Researcher: The target is a glutaredoxin domain-containing protein from an Opitutae bacterium, and the binder is a 79-residue minibinder.

Target sequence: MSEEEGLPRRFAIFLRLNMVVPEMKEPILYVKQGCPWCVDALAYFEDKQIKLNVVDVRNDPRKMDELLAVSGQTLTPTLKNGDFVVADFDLQEFEQALSANPEEAEKLGF

Starting binder: QRLRVLDVEAIFERLRHNGLPVWRALAYIFTVELPSGTVRVVTVRRRRRRRRRRYLRVRLDGREYYYDRDNMELVLIRR

Predicted structure:
């Protein structure tokens, strides 16, 4: 019958593992469990109905390395959208960054 | 001397800004484990209009701590 129906389990696992896991869809919000400003940020973006990929870096060394590579530092919350990075922000600082970068604000959905 | 923080939550208020509702944190609620294993809940008001410094100071049983958010611990401030 069809080789397609009998695809070996190794091939099936290979196909799933070998699916290129692209970089997380942007925008990305890096957070840590127990970070008060992360709680603030999550509530803010939810209220604004901005869709984010939320990445918790606590106890995940690979994601922490990603945060460090993206922003040069390890504090949260940190937002990335392409080349636009706002690191270690509170909401006042974030809104100032949007005001200074209106094209980036528009891309985020503000 | 360090106390373990089990959780941090926020108390939000709904404000109106330019006719639109926004949520802003009024305070943070820390769930703290004492060395005895007793769990305490401590409310910390949000700092107003500080330009820099995201230090949260938490007072518990007459002692003042700063919050180490990387380790989720309260760290005693001397004296």
């Amino acid at each position: 019958m069809s080789e397609e129906e009998g695809l070996p389990r190794r091939f099936a696992i290979f196909l799933r593992l070998n699916m290129v896991v692209p970089e997380m869809k942007e925008p990305i919000l890096y957070v840590k469990q127990g970070c008060p400003w992360c709680v603030d940020a999550l509530a803010y973006f939810e209220d604004k109905q901005i869709k984010l990929n939320v990445v918790d870096v606590r106890n995940d060394p690979r994601k922490m390395d990603e945060l460090l590579a993206v922003s040069g530092q390890t504090l949260t919350p940190t937002l990335k959208n392409g080349d636009f990075v706002v690191a270690d922000f509170d909401l006042q600082e974030f809104e100032q960054a949007l005001s200074a970068n209106p094209e980036e604000a528009e891309k985020l959905g503000f | 001397q360090r106390l373990r923080v089990l959780d941090v939550e926020a108390i939000f208020e709904r404000l109106r800004h330019n006719g639109l509702p926004v949520w802003r944190a009024l305070a943070y609620i820390f769930t703290v484990e004492l060395p005895s294993g007793t769990v305490r809940v401590v409310t910390v008001r949000r700092r107003r209009r500080r330009r820099r410094r995201r230090y949260l100071r938490v007072r518990l049983d007459g002692r003042e701590y700063y919050y180490d958010r990387d380790n989720m611990e309260l760290v005693l401030i001397r004296r």

What is the site like?

Modeller: The target presents a nonpolar patch at Gly34, Pro36 and Trp37, flanked by acidic Asp40, Asp88, Asp90 and Glu93 and basic Lys32 and Arg58. All structures and outcomes here come from computation, not measurement. Each round mutates the parent, the best binder so far.

Researcher: Does Val22Leu + Ala25Gly + Arg54His + Met72Tyr improve recognition of the target?

Modeller: No, predicted recognition worsens, and the variant has no reliable placement. In the parent, Arg54 lies against target Trp37 and forms salt bridges with Asp88, Asp90 and Glu93. Shorter, mostly neutral histidine probably cannot do that, though the other mutations may contribute.

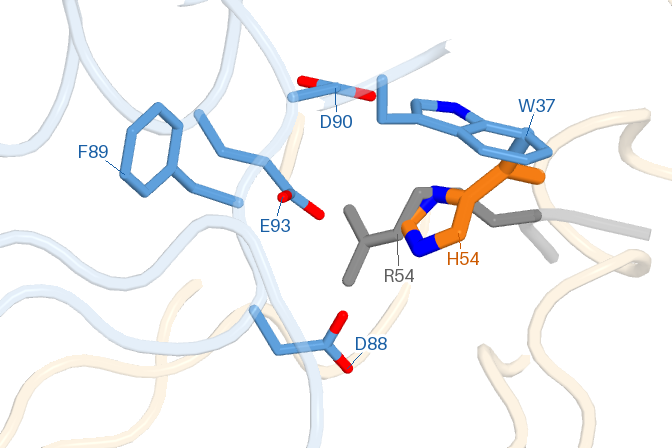
Arg54His near target Trp37, Asp88, Asp90 and Glu93, with the old side chain gray, the new one orange and target residues blue. Dashes in these pictures mark polar contacts in a single prediction; the text counts only contacts that most of the models share.

Researcher: Does Tyr28Arg lose or gain affinity relative to the parent?

Modeller: It is predicted to lose a great deal. Binder Tyr28 rests on target Pro36 and Asp40 and hydrogen-bonds to the latter, whereas the variant finds no convincing pose. Arginine could pair with aspartate, so the fit of tyrosine's ring and hydroxyl seems to matter more than opposite charge.

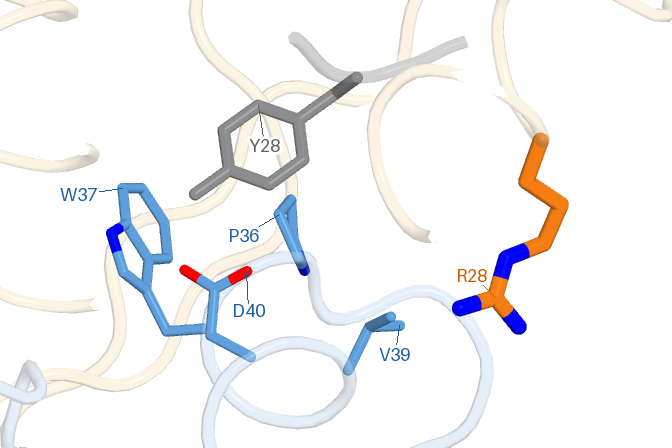
Tyr28Arg overlaid on the parent's pose, near target Pro36 and Asp40.

Researcher: With Leu56Ile, is binding tightened or loosened?

Modeller: Seemingly neither, in the prediction. Both side chains touch target Pro36 and Trp37, suggesting that this spot tolerates a reshaped nonpolar group. The parent stays.

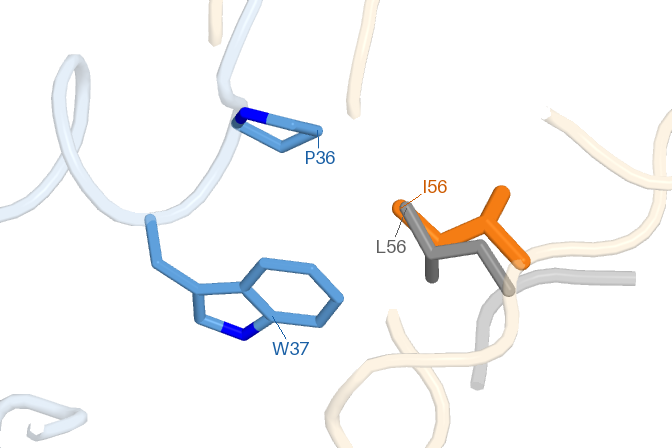
Leu56Ile beside target Pro36 and Trp37.

Researcher: Would Phe12Asn + Pro21Thr + Arg54Met + Arg69Val be a gain or a loss for binding?

Modeller: A large predicted loss, with no dependable pose. Binder Phe12 covered target Val39 and Ala43, and both arginines paired with target Asp88. Losing an aromatic ring and those charges together could explain it, but their shares cannot be separated.

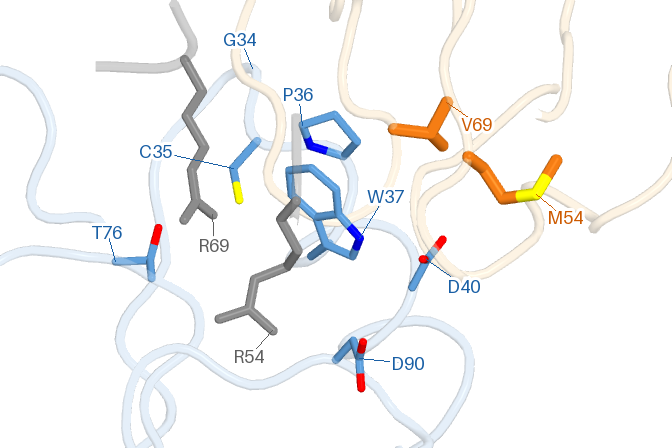
Arg69Val + Arg54Met overlaid on the parent's pose, near target Pro36, Trp37 and Thr76.

Researcher: Does Arg51Tyr + Arg54Tyr + Arg69Asp + Met72Asp improve recognition?

Modeller: No, computed recognition worsens sharply, and the placement is uncertain. Aspartate replaces an arginine that paired with target Asp88, inviting repulsion. Arg54's salt bridges go too, and Met72, which nestled against target Gln33, Gly34 and Arg58, becomes short and charged.

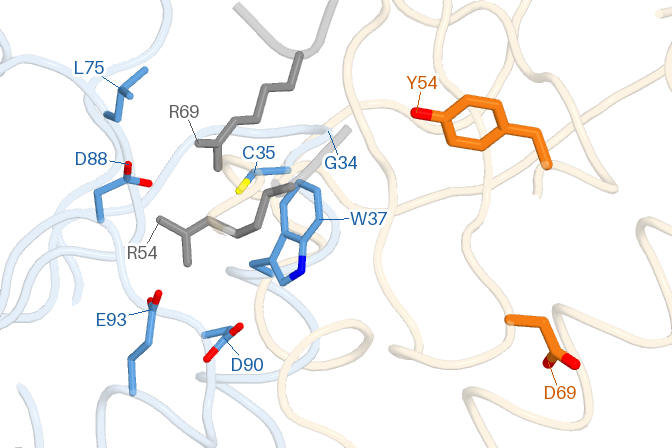
Arg69Asp + Arg54Tyr overlaid on the parent's pose, near target Trp37, Asp88 and Glu93.

Researcher: Does Val8Ala + Tyr28Trp + Arg54Lys + Asn71Leu lose or gain affinity?

Modeller: It loses predicted affinity and has no trustworthy pose. Lysine keeps Arg54's charge but lacks its flat, multiply hydrogen-bonding tip. Binder Val8, which touched target Gly34 and Pro36, also shrinks, and Tyr28's hydroxyl disappears, so lysine alone cannot be blamed.

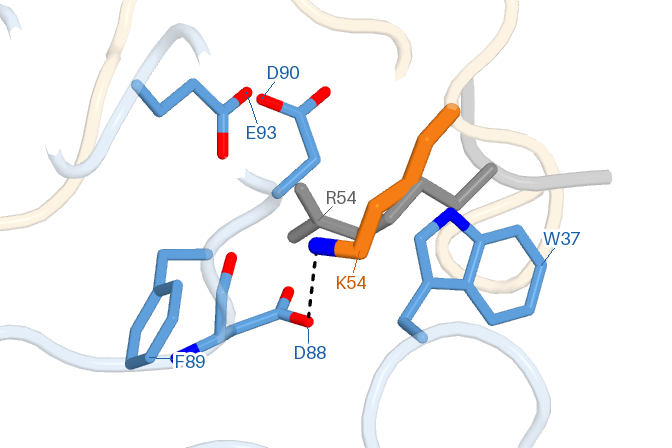
Arg54Lys near target Trp37, Asp88, Asp90 and Glu93.

Researcher: With Arg24Val + Arg47Ser + Arg69Trp + Asn71Trp, is binding tightened or loosened?

Modeller: Loosened, the prediction suggests, with no settled pose. Of these binder residues, only Arg69 was well engaged, contacting target Trp37, Arg58, Thr76 and Asp88. Tryptophan may be too bulky there.

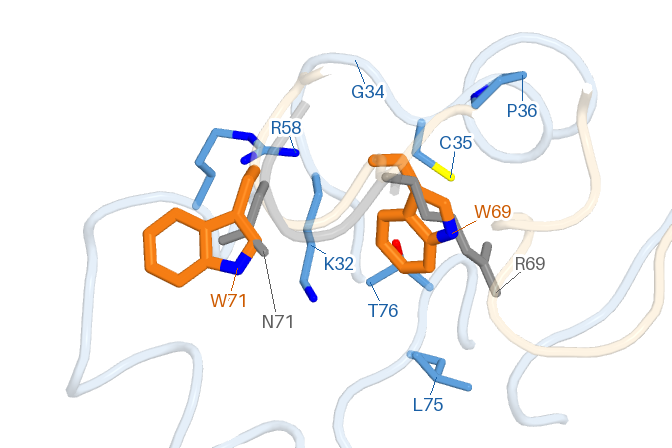
Arg69Trp + Asn71Trp near target Pro36, Arg58 and Thr76.

Researcher: Would Asp7Glu + Val8Thr + Ala10Asn + Arg54Gly be a gain or a loss?

Modeller: A predicted loss, again without a credible placement. Glycine removes the side chain that reached the target's acidic cluster, and threonine puts a hydroxyl where valine met target Gly34 and Pro36. Either could hurt.

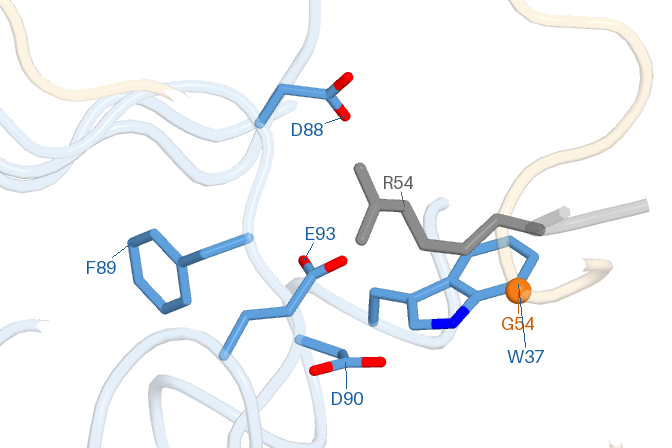
Arg54Gly near target Trp37, Asp88, Asp90 and Glu93.

Researcher: Does Glu13Met + Arg49Ala + Tyr55Glu + Arg69Ile improve recognition?

Modeller: Yes, predicted recognition improves, and this becomes the parent. Ile69 gives up arginine's links to target Thr76 and Asp88, but fits against Cys35, Pro36 and Trp37 and keeps the backbone hydrogen bond to Arg58. Binder Tyr67 also settles against target Gly34. The other mutated residues make little or no contact. Isoleucine plausibly suits this nonpolar patch, although its effect is not isolated and the earlier variant carrying similar valine fared badly.

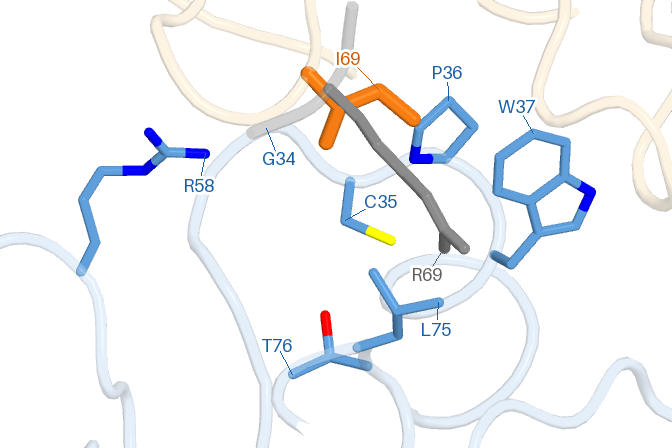
Arg69Ile beside target Cys35, Pro36, Trp37 and Arg58.

Researcher: Does Glu9Leu + Arg52Lys + Tyr67His + Asp70Gln lose or gain affinity?

Modeller: It loses heavily in the prediction, and no clear pose emerges. Binder Tyr67 hydrogen-bonded to the backbone of target Gly34, which shorter histidine may not reach. Neutral glutamine also cannot retain Asp70's salt bridge to target Lys32.

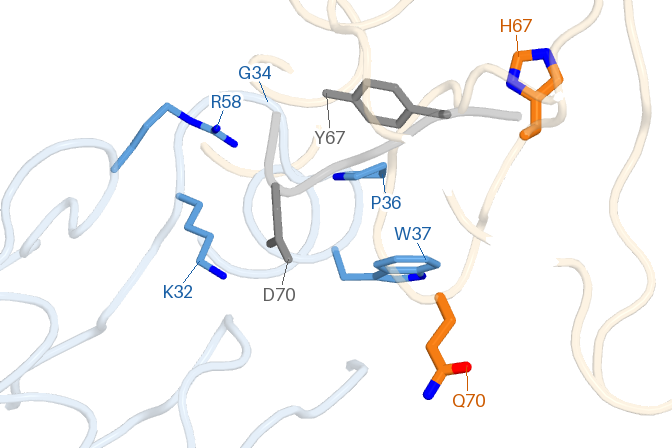
Tyr67His + Asp70Gln overlaid on the parent's pose, near target Lys32, Gly34 and Pro36.

Researcher: With Asn18Asp, is binding tightened or loosened?

Modeller: Tightened, by the look of the prediction, so it is carried forward. Neither residue makes lasting contact with the target. Elsewhere, binder Arg50 gains a salt bridge to target Glu93, and Arg53 comes against Trp37. The effect appears indirect, and the contacts do not reveal how it arises.

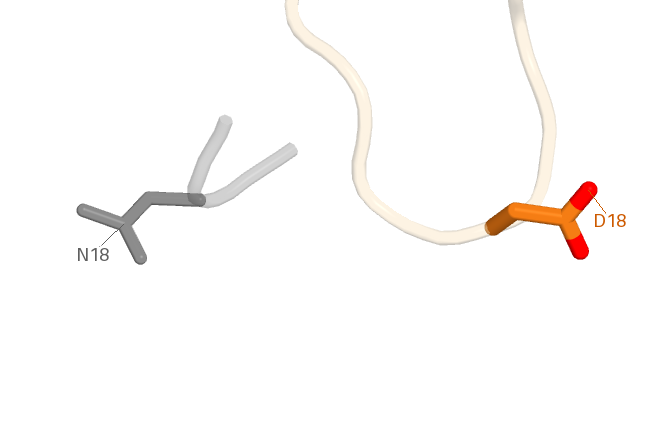
Asn18Asp with the old binder overlaid on the new pose and no target residue close enough to draw.

Researcher: Would Glu9Arg + Ala25Ser + Arg53Glu + Leu56Met be a gain or a loss?

Modeller: A large predicted gain, making this the new parent. Ser25 hydrogen-bonds to target Asp40, which alanine only grazed. Met56 keeps leucine's contact with target Pro36, and position 9 still just brushes Val39. Binder Phe12 now reaches target Tyr44 and Leu91, and Trp23 reaches Lys48.

There are costs. Glu53 abandons arginine's contacts with target Trp37 and Asp88 through Asp90, and binder Arg46 and Arg50 lose salt bridges. The new hydrogen bond and broader aromatic packing may outweigh these, but no single mutation can take the credit.

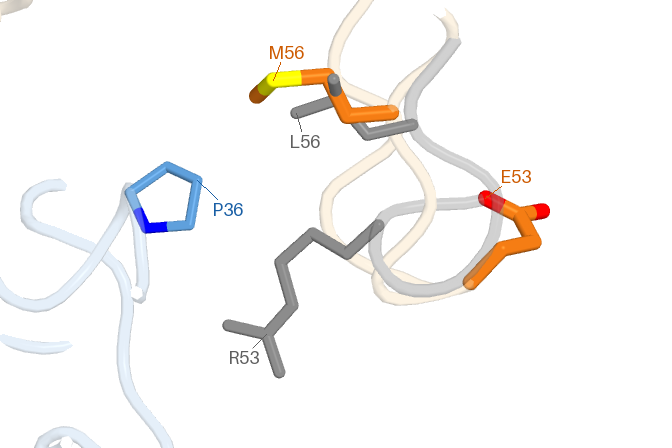
Arg53Glu + Leu56Met with the old binder overlaid on the new pose, showing target Pro36.

Researcher: Does Phe12Tyr + Tyr28Glu + Glu55Ala + Tyr67Ala improve recognition?

Modeller: No, predicted recognition is far worse, with no reliable pose. The binder loses the tyrosines that covered target Pro36, and glutamate puts negative charge near target Asp40. Tyr12 also adds a hydroxyl where phenylalanine met target Ala43, Tyr44 and Leu91. Any of these might contribute.

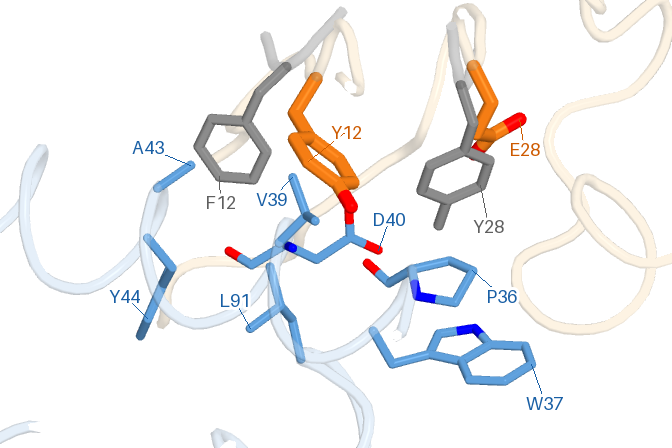
Phe12Tyr + Tyr28Glu overlaid on the parent's pose, near target Pro36, Asp40, Tyr44 and Leu91.

Researcher: Does Ala10Ile + Trp23Tyr + Leu26Val + Ile29Gly lose or gain affinity?

Modeller: It loses much of its predicted affinity. Binder Trp23 lay across target Tyr44, Asp47 and Lys48 and hydrogen-bonded to Asp47; tyrosine keeps none of this. Phe12 also leaves its patch. Ile10's contact with target Val39 and a restored Arg46 salt bridge to target Asp40 apparently fail to compensate. Glycine could weaken the binder's strand too.

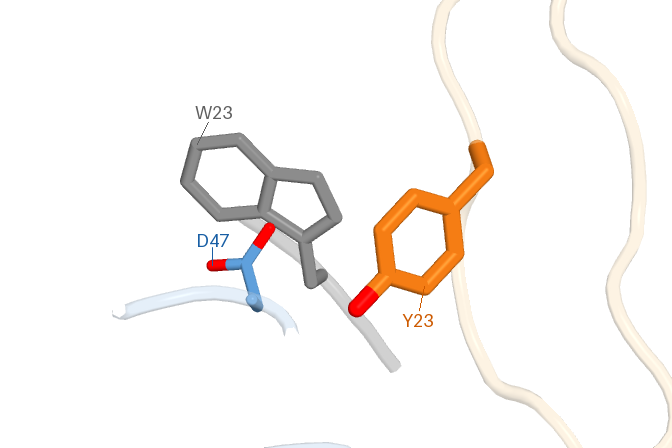
Trp23Tyr with the old binder overlaid on the new pose, near target Asp47.

Researcher: With Asp70Met, is binding tightened or loosened?

Modeller: Greatly loosened, according to the prediction. The backbone hydrogen bond to target Arg58 survives, but the salt bridge to Lys32 goes. Farther away, binder Phe12 loses target Tyr44 and Leu91, and Trp23 loses Lys48. As a lone mutation, it suggests that this charge pair helps seat the whole binder.

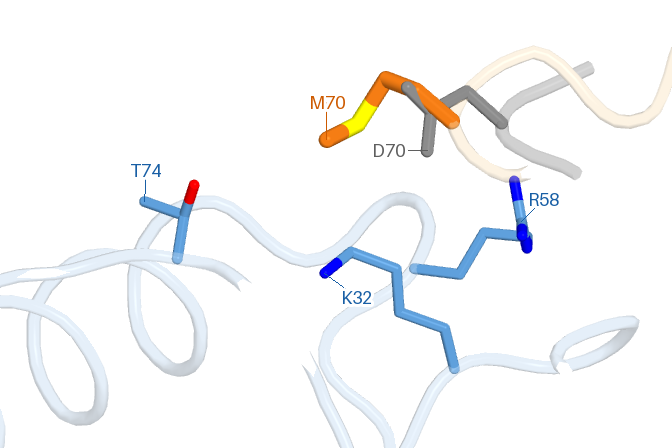
Asp70Met beside target Lys32 and Arg58.

Researcher: Would Leu26Ile be a gain or a loss?

Modeller: A predicted loss. Neither side chain steadily touches the target. Binder Arg24 gains contacts with target Leu91 and Glu95, but Phe12 loses Tyr44 and Leu91, and Trp23 loses Tyr44. Perhaps the altered branching shifts the binder's strands.

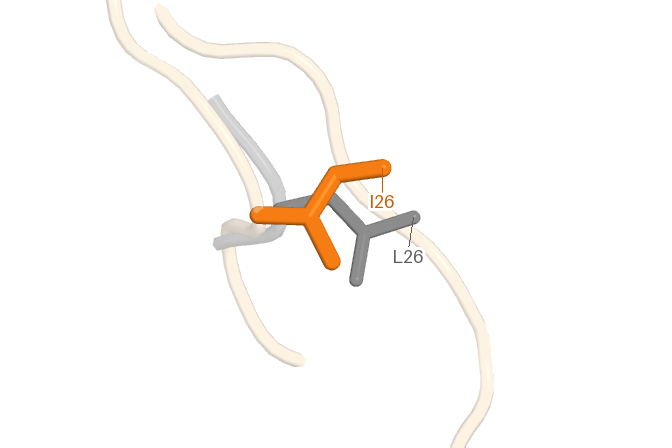
Leu26Ile, with no target residue close enough to draw.

Researcher: Does Trp23Tyr + Ile29Gly + Thr43Glu + Ile69Val improve recognition?

Modeller: No, computed recognition falls steeply, and the pose is unresolved. Trp23Tyr and Ile29Gly again appear together, so their effects remain entangled. Valine also trims the side chain that fitted against target Cys35, Pro36 and Trp37.

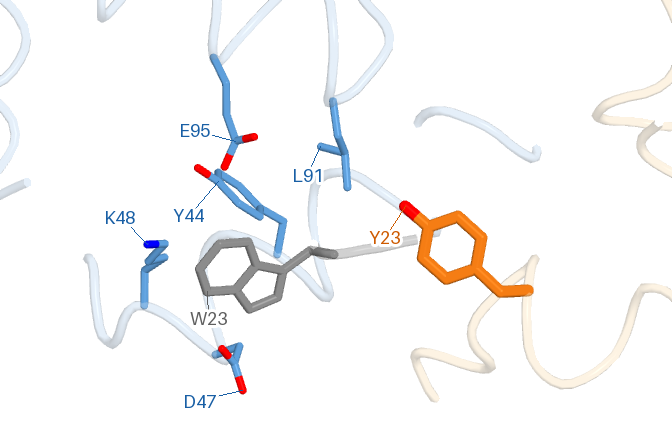
Trp23Tyr overlaid on the parent's pose, near target Tyr44, Asp47 and Lys48.

Researcher: Does Gly19Pro lose or gain affinity?

Modeller: It loses predicted affinity. This loop position has no stable target contact either way, but proline restricts the backbone and may displace neighbouring strands. Binder Phe12 loses target Tyr44 and Leu91, and Trp23 loses Lys48, although Arg46 regains its salt bridge to target Asp40.

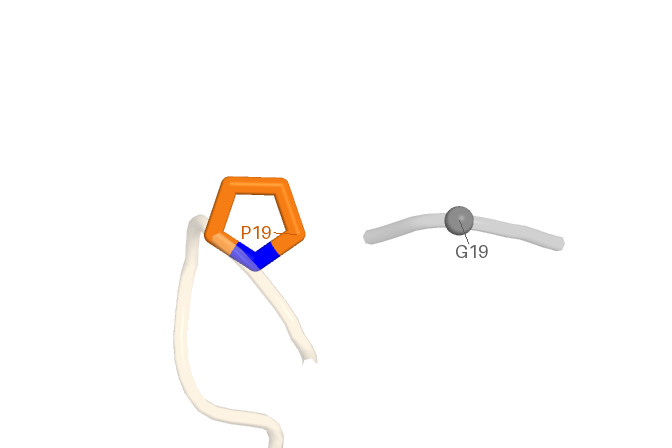
Gly19Pro with the old binder overlaid on the new pose and no target residue close enough to draw.

Researcher: Which design is best overall?

Modeller: The one combining Glu13Met + Arg49Ala + Tyr55Glu + Arg69Ile, then Asn18Asp, then Glu9Arg + Ala25Ser + Arg53Glu + Leu56Met. It is predicted to bind far better than the start, with a confidently modelled interface.

Final binder: QRLRVLDVRAIFMRLRHDGLPVWRSLAYIFTVELPSGTVRVVTVRRRRARRREREMRVRLDGREYYYDIDNMELVLIRR

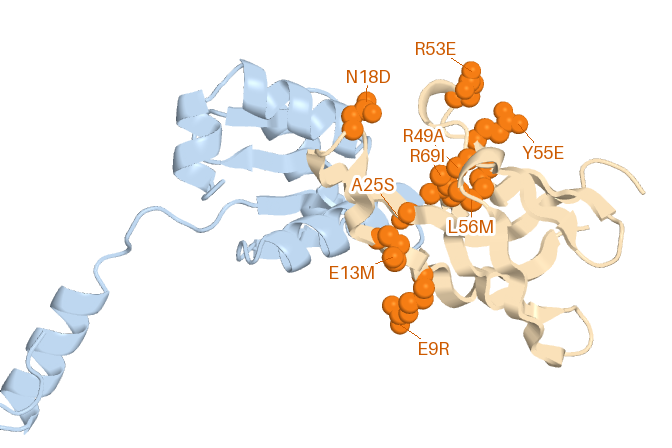
The final complex, with the target pale blue, the binder pale orange and side chains that differ from the start as orange spheres.

Researcher: What does this target want from a binder?

Modeller: The predictions favor nonpolar cover over the target's Gly34 to Trp37 stretch, supplied by binder Val8, Met56, Tyr67, Ile69 and Met72. They favor tyrosine at binder position 28, spanning target Pro36 and Asp40, with Ser25 offering Asp40 another hydroxyl. Farther along that target helix, large aromatics fit: binder Phe12 against Ala43, Tyr44 and nearby Leu91, and Trp23 against Tyr44, Asp47 and Lys48.

Charges appear to help where they have partners. Binder Asp70 pairs with target Lys32, and Arg14 with target Asp47. Binder Arg51 and Arg54 lie against target Trp37 and pair with Asp88, with Arg51 also reaching Glu93. Every variant replacing Arg54 fares worse, though always with other mutations present.

The predictions argue against a charged replacement for Tyr28, removing Asp70's charge, or shrinking the aromatics. Even away from the interface, they disfavor proline at binder position 19 and isoleucine at 26, which both cost Phe12 and Trp23 some of their contact with the target.